Scientist: This site on the cyclase from Geodermatophilus sabuli mixes charged side chains, hydrophobic patches and exposed backbone. How does an antibody Fv cover the greasy parts while satisfying the polar ones?

The target is: MVYLVSIFPVPDYDLWQTELARGTERRRRHGVTRHWVYRGSDDPNEVMMVMELASLEDAKAFLASPEAGTRAWMDRIGMEIYPTFFVGERIEEADYEDTHDPAQRA

The starting Fv is: VH: QVQLQESGPGLVAPSQSLSITCTVSGFSLTSYAINWVRQPPGKGLEWLGMILRSGRTYYNSALKSRLSISKDNSKSQVFLKMNSLHTDDTARYYCARLEGYTLDYWGQGTTLTVSS VL: DIVLTQSPASLSASVGETVTITCRASGNINFVLAWYQQKQGKSPQLLVYYADFLADGVPSRFSGSGSGTQYSLKINSLQPDDFGSYYCQHHGSYSTTFGGGTKLEIK

Predicted starting complex, target first:
């Protein structure tokens, strides 16, 4: 599994969220299996999006795929830059046990 | 039929200002960013700056104090202005369209010679 | 800002040879690298984007590769029309940068 991560401004979050939903089939066709959306704590109009894909080749194909509506999509949401991104594998994951859970202490 | 075409003065004396116009057709300046790139004779490509769809501009930091980019969406024109010219500014000047992370269409370029 | 270092600066080769041009980035650019061909007296033309995707109409004897900070353009079975200059390019949202170029000359 690889993860495609980008952070970018979204001038109108509600419009962006609507347009994100419209792209579900495109993401599925390119092998996206999950995504996460995070809003910035200091600026909720800054968004981090994480997409999980099966392979590096799938992530590159997704990024390289020109869509007839891509520029029209950017126009609709008011986005004018192409965000930088990161592609990588998760090579470490750890859970931190919380012994301060009130249910456990009771 | 995407096209970009540069036009400029050709020859300018040192210390004067340059103004070059990029005229575009086949697409709207409200949908694409335009980049300016120059190439001195026999040398490589140097990015000068760009103007985004909104009119927001970004510049090569080494040249920022001398550059100004603007546009007129209704005329399909992008303007490059450079002040305080010197002979090192002699180059072919290009405008190019940004599509994704690449410059997919370039003008033919216009040559500027800075000479006394 | 990202700096791109191309090598070699110039290269002589014969028709039919295979050549490789390299581009090194000063930081990880995550495949956001393009290659351009510029023939004498002409504007640059896009050859490769996202490190290894060929632009429309580019012959399959051209290929790009690389990841992280190291990228290459390979030209198999060099043809007379391939002589000229080659540039790598990265776009980082608010800026664009080019490598110094590689001049490919007939031997």
């Amino acid at each position: 599994m690889v993860y495609l991560v980008s952070i970018f401004p979204v001038p109108d979050y509600d419009l962006w969220q609507t347009e994100l939903a419209r792209g579900t089939e495109r993401r599925r066709r390119h092998g996206v299996t999950r995504h996460w959306v995070y809003r910035g704590s200091d600026d909720p109009n800054e968004v981090m999006m994480v997409m999980e894909l099966a392979s590096l080749e799938d992530a590159k194909a997704f990024l390289a795929s020109p869509e007839a509506g891509t520029r029209a999509w950017m126009d609709r949401i008011g986005m004018e830059i192409y965000p930088t991104f990161f592609v990588g594998e998760r090579i470490e994951e750890a859970d931190y046990e919380d012994t301060h859970d009130p249910a456990q202490r009771a | 039929q995407v096209q970009l075409q540069e036009s400029g003065p050709g020859l300018v004396a040192p210390s004067q200002s340059l103004s070059i116009t990029c005229t575009v057709s086949g697409f709207s300046l409200t949908s694409y960013a335009i980049n300016w790139v120059r190439q001195p004779p026999g040398k490589g490509l140097e990015w000068l700056g760009m103007i985004l769809r909104s009119g927001r501009t970004y510049y090569n930091s080494a040249l920022k104090s001398r550059l100004s980019i603007s546009k007129d969406n209704s005329k399909s024109q992008v303007f490059l202005k450079m002040n305080s010219l010197h002979t090192d500014d002699t180059a072919r000047y290009y405008c190019a369209r940004l599509e994704g992370y690449t410059l997919d269409y370039w003008g033919q370029g216009t040559t500027l010679t800075v000479s006394s | 800002d990202i700096v791109l270092t191309q090598s070699p600066a110039s290269l002589s080769a014969s028709v039919g040879e295979t050549v490789t041009i390299t581009c090194r980035a000063s930081g990880n650019i995550n495949f956001v690298l393009a290659w351009y061909q510029q023939k004498q007296g002409k504007s640059p033309q896009l050859l490769v984007y996202y490190a290894d995707f060929l632009a429309d109409g580019v012959p399959s004897r051209f290929s790009g590769s690389g990841s992280g900070t190291q990228y290459s353009l390979k030209i198999n079975s060099l043809q007379p029309d391939d002589f000229g200059s080659y540039y790598c390019q990265h776009h980082g949202s608010y800026s664009t940068t080019f490598g110094g170029g590689t001049k490919l000359e007939i031997k």

Colleague: All structures and outcomes here are computed predictions, untested by experiment. Numbering is sequential along each chain, not by an antibody scheme. I mark binder residues heavy or light; unmarked residues are the target's. The template is the best design so far.

Scientist: What does light Phe31→Tyr/Ser93→Thr do?

Colleague: Light Phe31 rests against Leu56 and Lys60, and light Ser93 hydrogen-bonds to the backbone of Tyr82 and Thr84. Predicted binding is essentially unchanged, so the template stays. The tyrosine adds Val87, but the threonine loses those bonds; the effects may cancel.

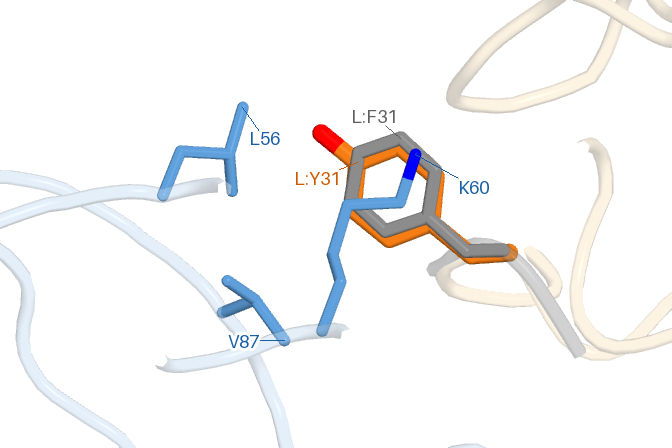
Light Phe31→Tyr beside Leu56, Lys60 and Val87, with the old side chain gray, the new orange and target residues blue. In every panel, a dashed line is a polar contact in that particular model; the discussion ignores those that don't recur across predictions.

Scientist: And light Tyr50→Trp?

Colleague: The tyrosine contacts Leu63, Ala64 and Phe85 and bonds to the Leu63 backbone. Predicted affinity holds about level, and the template stands. Tryptophan keeps the packing without the bond, suggesting that bond contributes little.

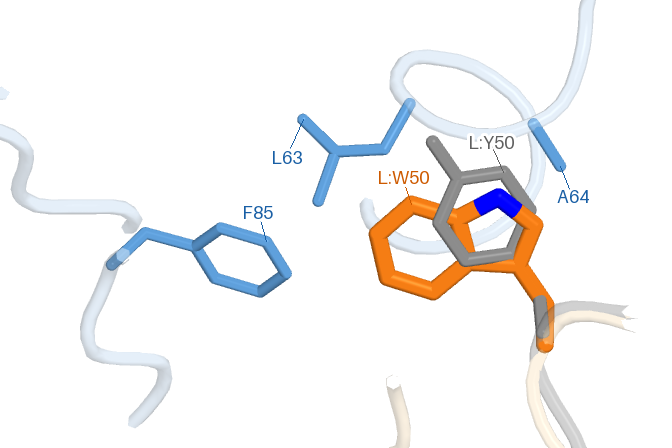
Light Tyr50→Trp with Leu63, Ala64 and Phe85.

Scientist: What about light Tyr50→Thr/Phe53→Tyr/Gly92→Asn?

Colleague: Alongside that same tyrosine, light Phe53 lies on Lys60 and Ala64, while light Gly92 grazes Thr84. Predicted affinity rises, and this candidate becomes the template. Threonine fits against Lys60, Leu63 and Ala64, the new tyrosine adds packing and a backbone hydrogen bond at Ala61, and asparagine still only brushes Thr84. A better fit along the helix is plausible, but no mutation is isolated.

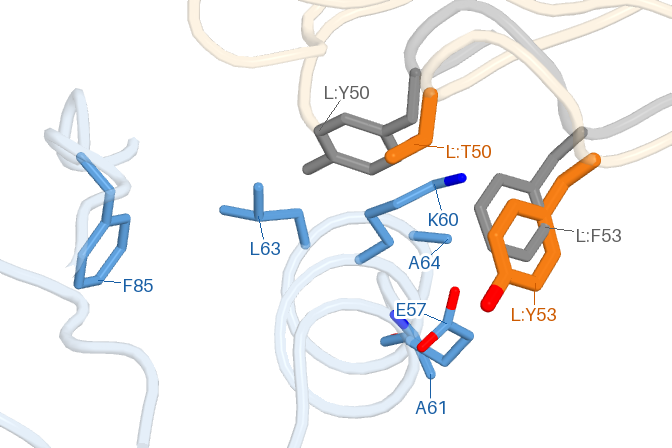
Light Tyr50→Thr/Phe53→Tyr near Lys60, Ala61, Leu63 and Ala64.

Scientist: How does heavy Leu52→Tyr/Gly100→Trp fare?

Colleague: Heavy Leu52 leans on Glu80; heavy Gly100 scarcely reaches Pro66, Arg71 and Tyr82. The pair is computed to be unfavorable. Tyrosine adds Ile81, and tryptophan reaches Met74, Tyr82, Pro83 and the Leu63 backbone, but heavy Tyr101 loses its bond to Pro83. The added bulk may displace neighbors.

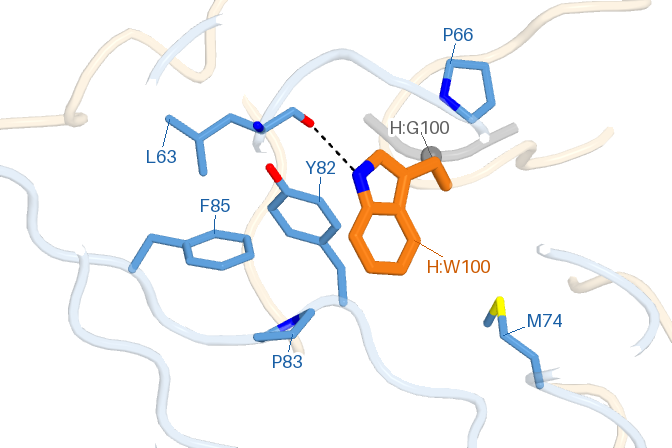
Heavy Gly100→Trp among Leu63, Met74, Tyr82 and Pro83.

Scientist: And light Tyr53→Trp alone?

Colleague: The tyrosine covers Lys60, Ala61 and Ala64 and bonds to the Ala61 backbone. Predicted affinity falls. Tryptophan keeps both alanines but loses Lys60 and the bond, so a phenol probably suits this helix better.

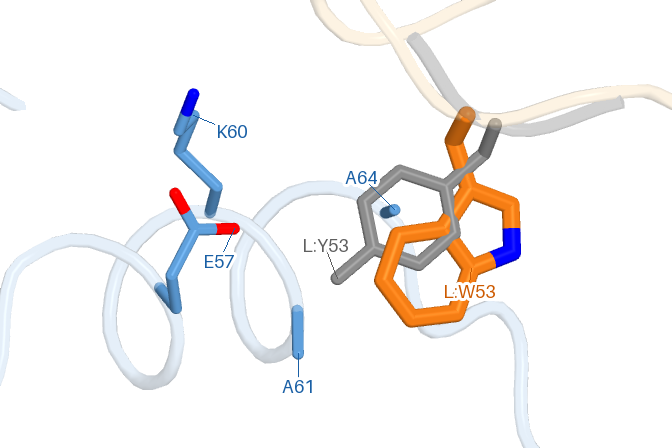
Light Tyr53→Trp beside Glu57, Lys60, Ala61 and Ala64.

Scientist: What happens with heavy Tyr32→Met?

Colleague: That ring lies against Arg71. Predicted binding is about unchanged, and the template remains. Methionine makes the same contact, so a ring seems unnecessary here.

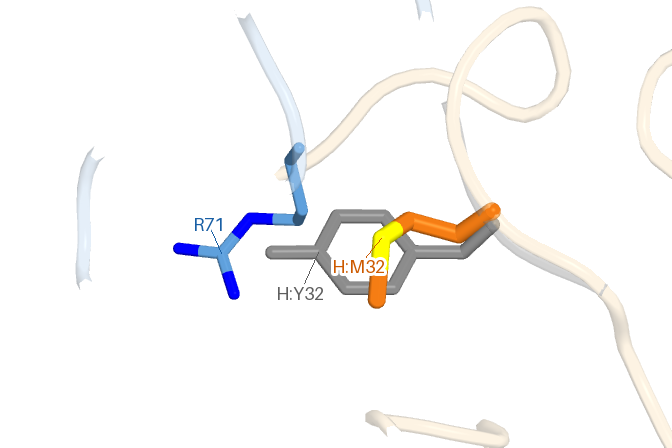
Heavy Tyr32→Met next to Arg71.

Scientist: Take heavy Tyr101→Leu with light Asn30→Gly/Thr50→Tyr.

Colleague: Heavy Tyr101 presses on Tyr82 and bonds to the Pro83 backbone. Light Asn30 contacts Phe86 and bonds to the Val87 backbone, and light Thr50 sits on the helix. Predicted affinity falls sharply. Leucine retains Tyr82 and the restored tyrosine bonds to Leu63, but the Pro83 and Val87 bonds disappear. Leaving that backbone unpartnered may be costly.

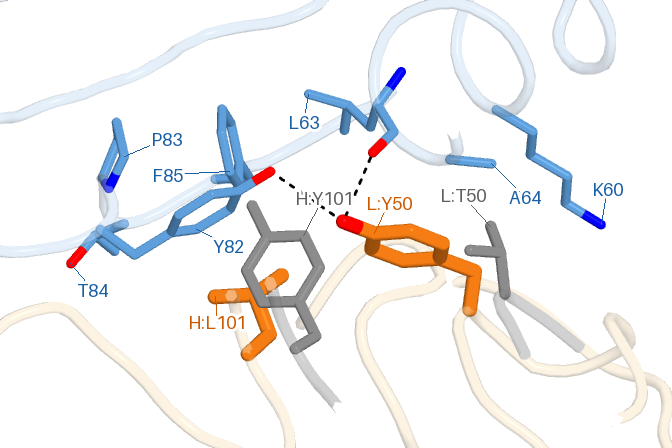
Light Thr50→Tyr and heavy Tyr101→Leu with Leu63, Ala64, Tyr82 and Pro83.

Scientist: What of heavy Glu99→Met/Tyr101→Met?

Colleague: The glutamate touches Pro66 and forms a salt bridge with Arg71; the tyrosine holds Tyr82 and Pro83. Predicted binding is greatly reduced. Heavy Met99 only skims Pro66, and heavy Met101 meets Tyr82 and Phe85. Nonpolar contact apparently cannot replace the salt bridge and backbone bond together.

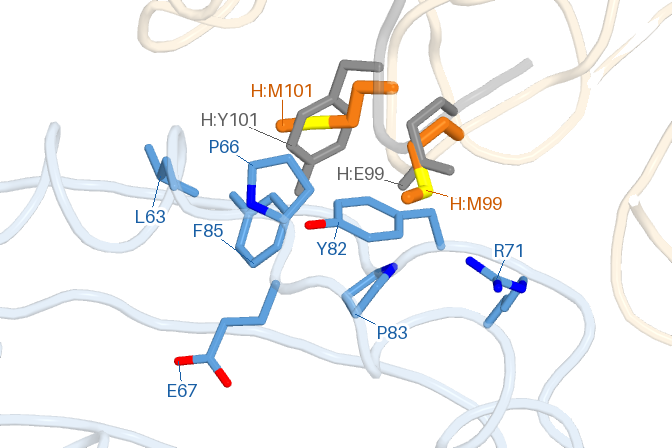
Heavy Glu99→Met/Tyr101→Met near Pro66, Arg71, Tyr82 and Pro83.

Scientist: And heavy Arg56→Ile with light Asn30→Met/Phe31→Lys?

Colleague: Heavy Arg56 pairs with Glu80, light Asn30 bonds to Val87, and light Phe31 covers Leu56, Lys60 and Val87. This is expected to reduce affinity severely. The candidate cannot be placed reliably, so its contacts are unknown. Repulsion between the new lysine and Lys60 is only a guess.

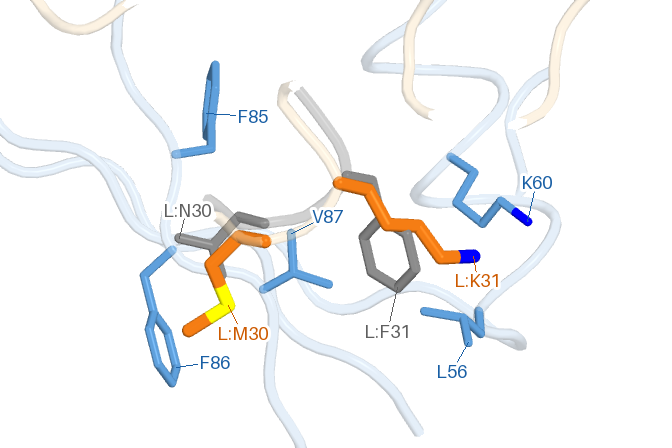
Light Asn30→Met/Phe31→Lys overlaid on the template's pose, with Leu56, Lys60, Phe86 and Val87.

Scientist: How about heavy Tyr32→Lys/Tyr101→Trp with light Phe31→Tyr?

Colleague: The heavy tyrosines engage Arg71 and the Tyr82 loop respectively, and the phenylalanine covers the Leu56 patch. The combination is computed to be strongly unfavorable. Light Tyr31 keeps that patch, but heavy Lys32 puts positive charge beside Arg71, and heavy Trp101 contacts Tyr82 and Phe85 without bonding to Pro83. Either heavy mutation could be responsible.

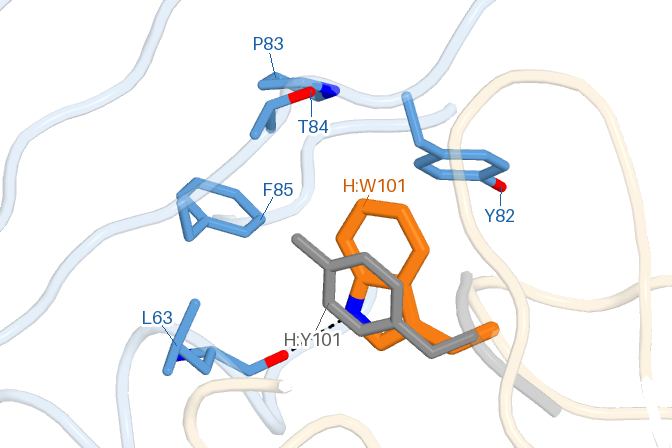
Heavy Tyr101→Trp beside Tyr82, Pro83 and Phe85.

Scientist: What follows from heavy Arg53→Met with light Tyr49→Arg/Asp52→Gly?

Colleague: Heavy Arg53 pairs with Asp75 and bonds to the Met79 backbone, light Tyr49 touches Ala64, and light Asp52 pairs with Lys60. Predicted binding is reduced. The methionine's backbone bonds to Glu80 and the new arginine to the Ala64 backbone, while glycine makes no lasting contact. Losing both salt bridges probably outweighs those gains.

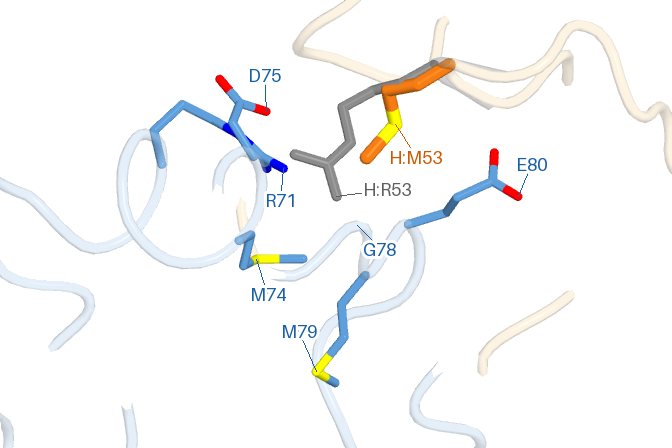
Heavy Arg53→Met with Asp75, Met79 and Glu80.

Scientist: And heavy Ala33→Ile?

Colleague: The alanine has no consistent contact with the target. The mutation is expected to enhance affinity and joins the template. Isoleucine reaches Tyr82, as heavy Leu98 now does too. Hydrophobic packing around that ring likely outweighs some lost contacts with Glu80.

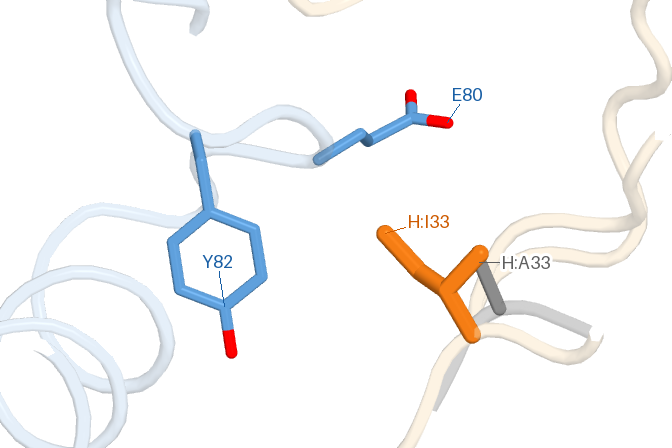
Heavy Ala33→Ile near Glu80 and Tyr82.

Scientist: Consider heavy Ser31→Arg with light Ser93→Gly.

Colleague: Heavy Ser31 grazes Arg71. Light Ser93 touches Ile81 and bonds to the Tyr82 backbone and to both backbone and side chain of Thr84. Predicted affinity drops. Arginine gains a salt bridge to Asp75, but glycine gives up the serine's hydrogen bonds, which may matter more.

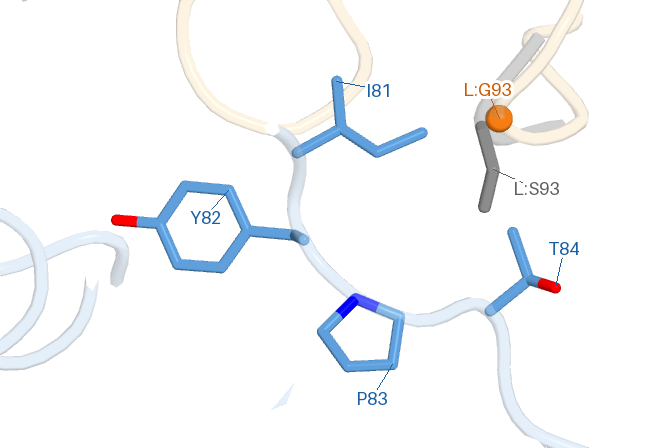
Light Ser93→Gly beside Ile81, Tyr82, Pro83 and Thr84.

Scientist: What does light Phe31→Ile do?

Colleague: The ring spans Leu56, Lys60 and Val87. The change is computed to be unfavorable. Isoleucine touches Lys60 and Leu63 but misses Leu56 and Val87. Since tyrosine keeps those contacts, an aromatic ring's reach seems important.

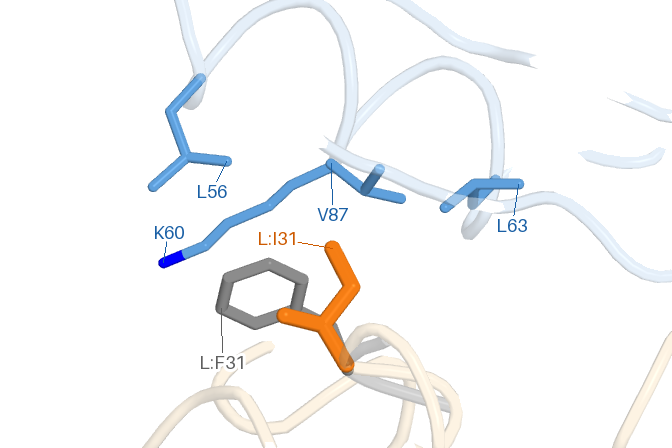
Light Phe31→Ile among Leu56, Lys60, Leu63 and Val87.

Scientist: And heavy Leu52→Lys/Glu99→His with light Tyr53→Phe?

Colleague: Heavy Leu52 rests on Glu80, heavy Glu99 only brushes Arg71 and Tyr82 in this template, and light Tyr53 bonds to Ala61. Predicted affinity falls steeply. No dependable pose emerges, so contacts cannot explain the result.

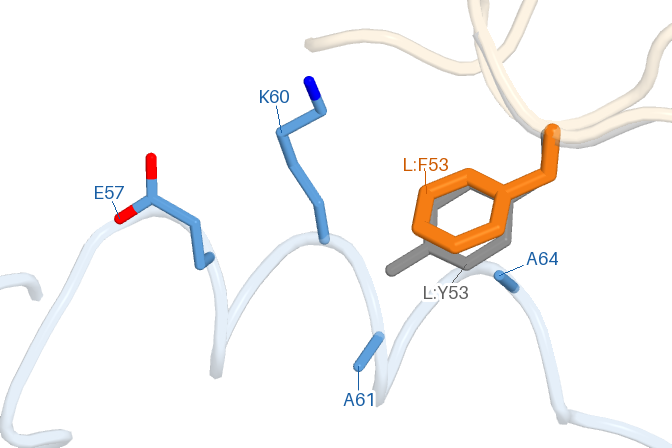
Light Tyr53→Phe overlaid on the template's pose, with Lys60, Ala61 and Ala64.

Scientist: How does heavy Ile33→Leu/Gly100→Leu fare?

Colleague: The isoleucine touches Tyr82, and the glycine's backbone bonds to it. Predicted binding is improved, making this candidate the template. Heavy Leu33 makes only faint contact, while heavy Leu100 keeps the bond and nestles against Ala64, Ser65, Pro66, Thr70 and Tyr82. Heavy Arg53 trades its Asp75 salt bridge for the Gly78 backbone. Leucine may fill a space where tryptophan is too bulky, though neither appears as a lone mutation.

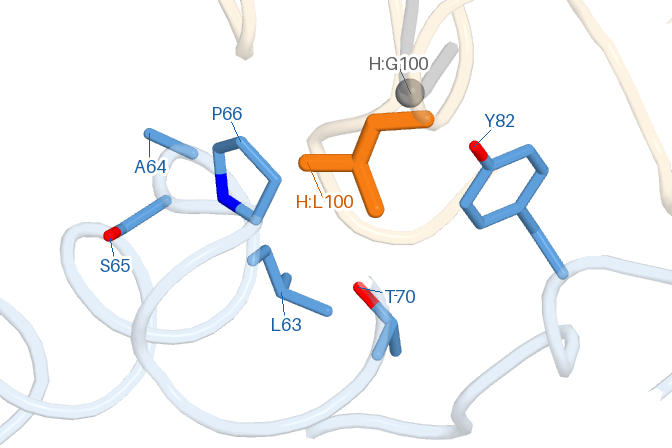
Heavy Gly100→Leu with Ala64, Ser65, Pro66, Thr70 and Tyr82.

Scientist: Which design is best overall?

Colleague: That one, with predicted binding greatly improved over the start. It carries heavy Ala33→Leu/Gly100→Leu and light Tyr50→Thr/Phe53→Tyr/Gly92→Asn.

Its sequence is: VH: QVQLQESGPGLVAPSQSLSITCTVSGFSLTSYLINWVRQPPGKGLEWLGMILRSGRTYYNSALKSRLSISKDNSKSQVFLKMNSLHTDDTARYYCARLELYTLDYWGQGTTLTVSS VL: DIVLTQSPASLSASVGETVTITCRASGNINFVLAWYQQKQGKSPQLLVYTADYLADGVPSRFSGSGSGTQYSLKINSLQPDDFGSYYCQHHNSYSTTFGGGTKLEIK

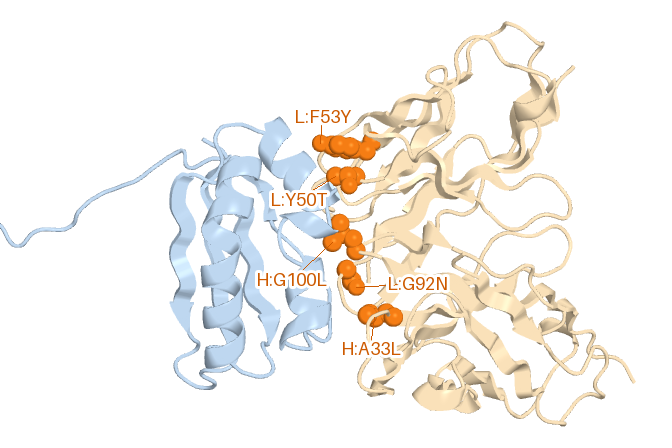
The final complex, with the target pale blue, the binder pale orange and side chains that differ from the start as orange spheres.

Scientist: So what does this target want from a binder?

Colleague: The predictions favor aliphatic packing around Tyr82, from isoleucine at heavy 33 or leucines at heavy 33 and 100. Along the helix, they favor an aromatic ring at light 31 and tyrosine at light 53, accompanied by threonine at light 50. Heavy 32 tolerates methionine.

They also favor keeping heavy Tyr101, light Asn30 and light Ser93 as partners for the target's backbone, and heavy Glu99 and light Asp52 opposite Arg71 and Lys60, though that evidence comes from combined mutations. They suggest avoiding tryptophan at light 53 or heavy 100, positive charge beside Arg71 or Lys60, and trading those polar anchors for hydrophobic contact alone.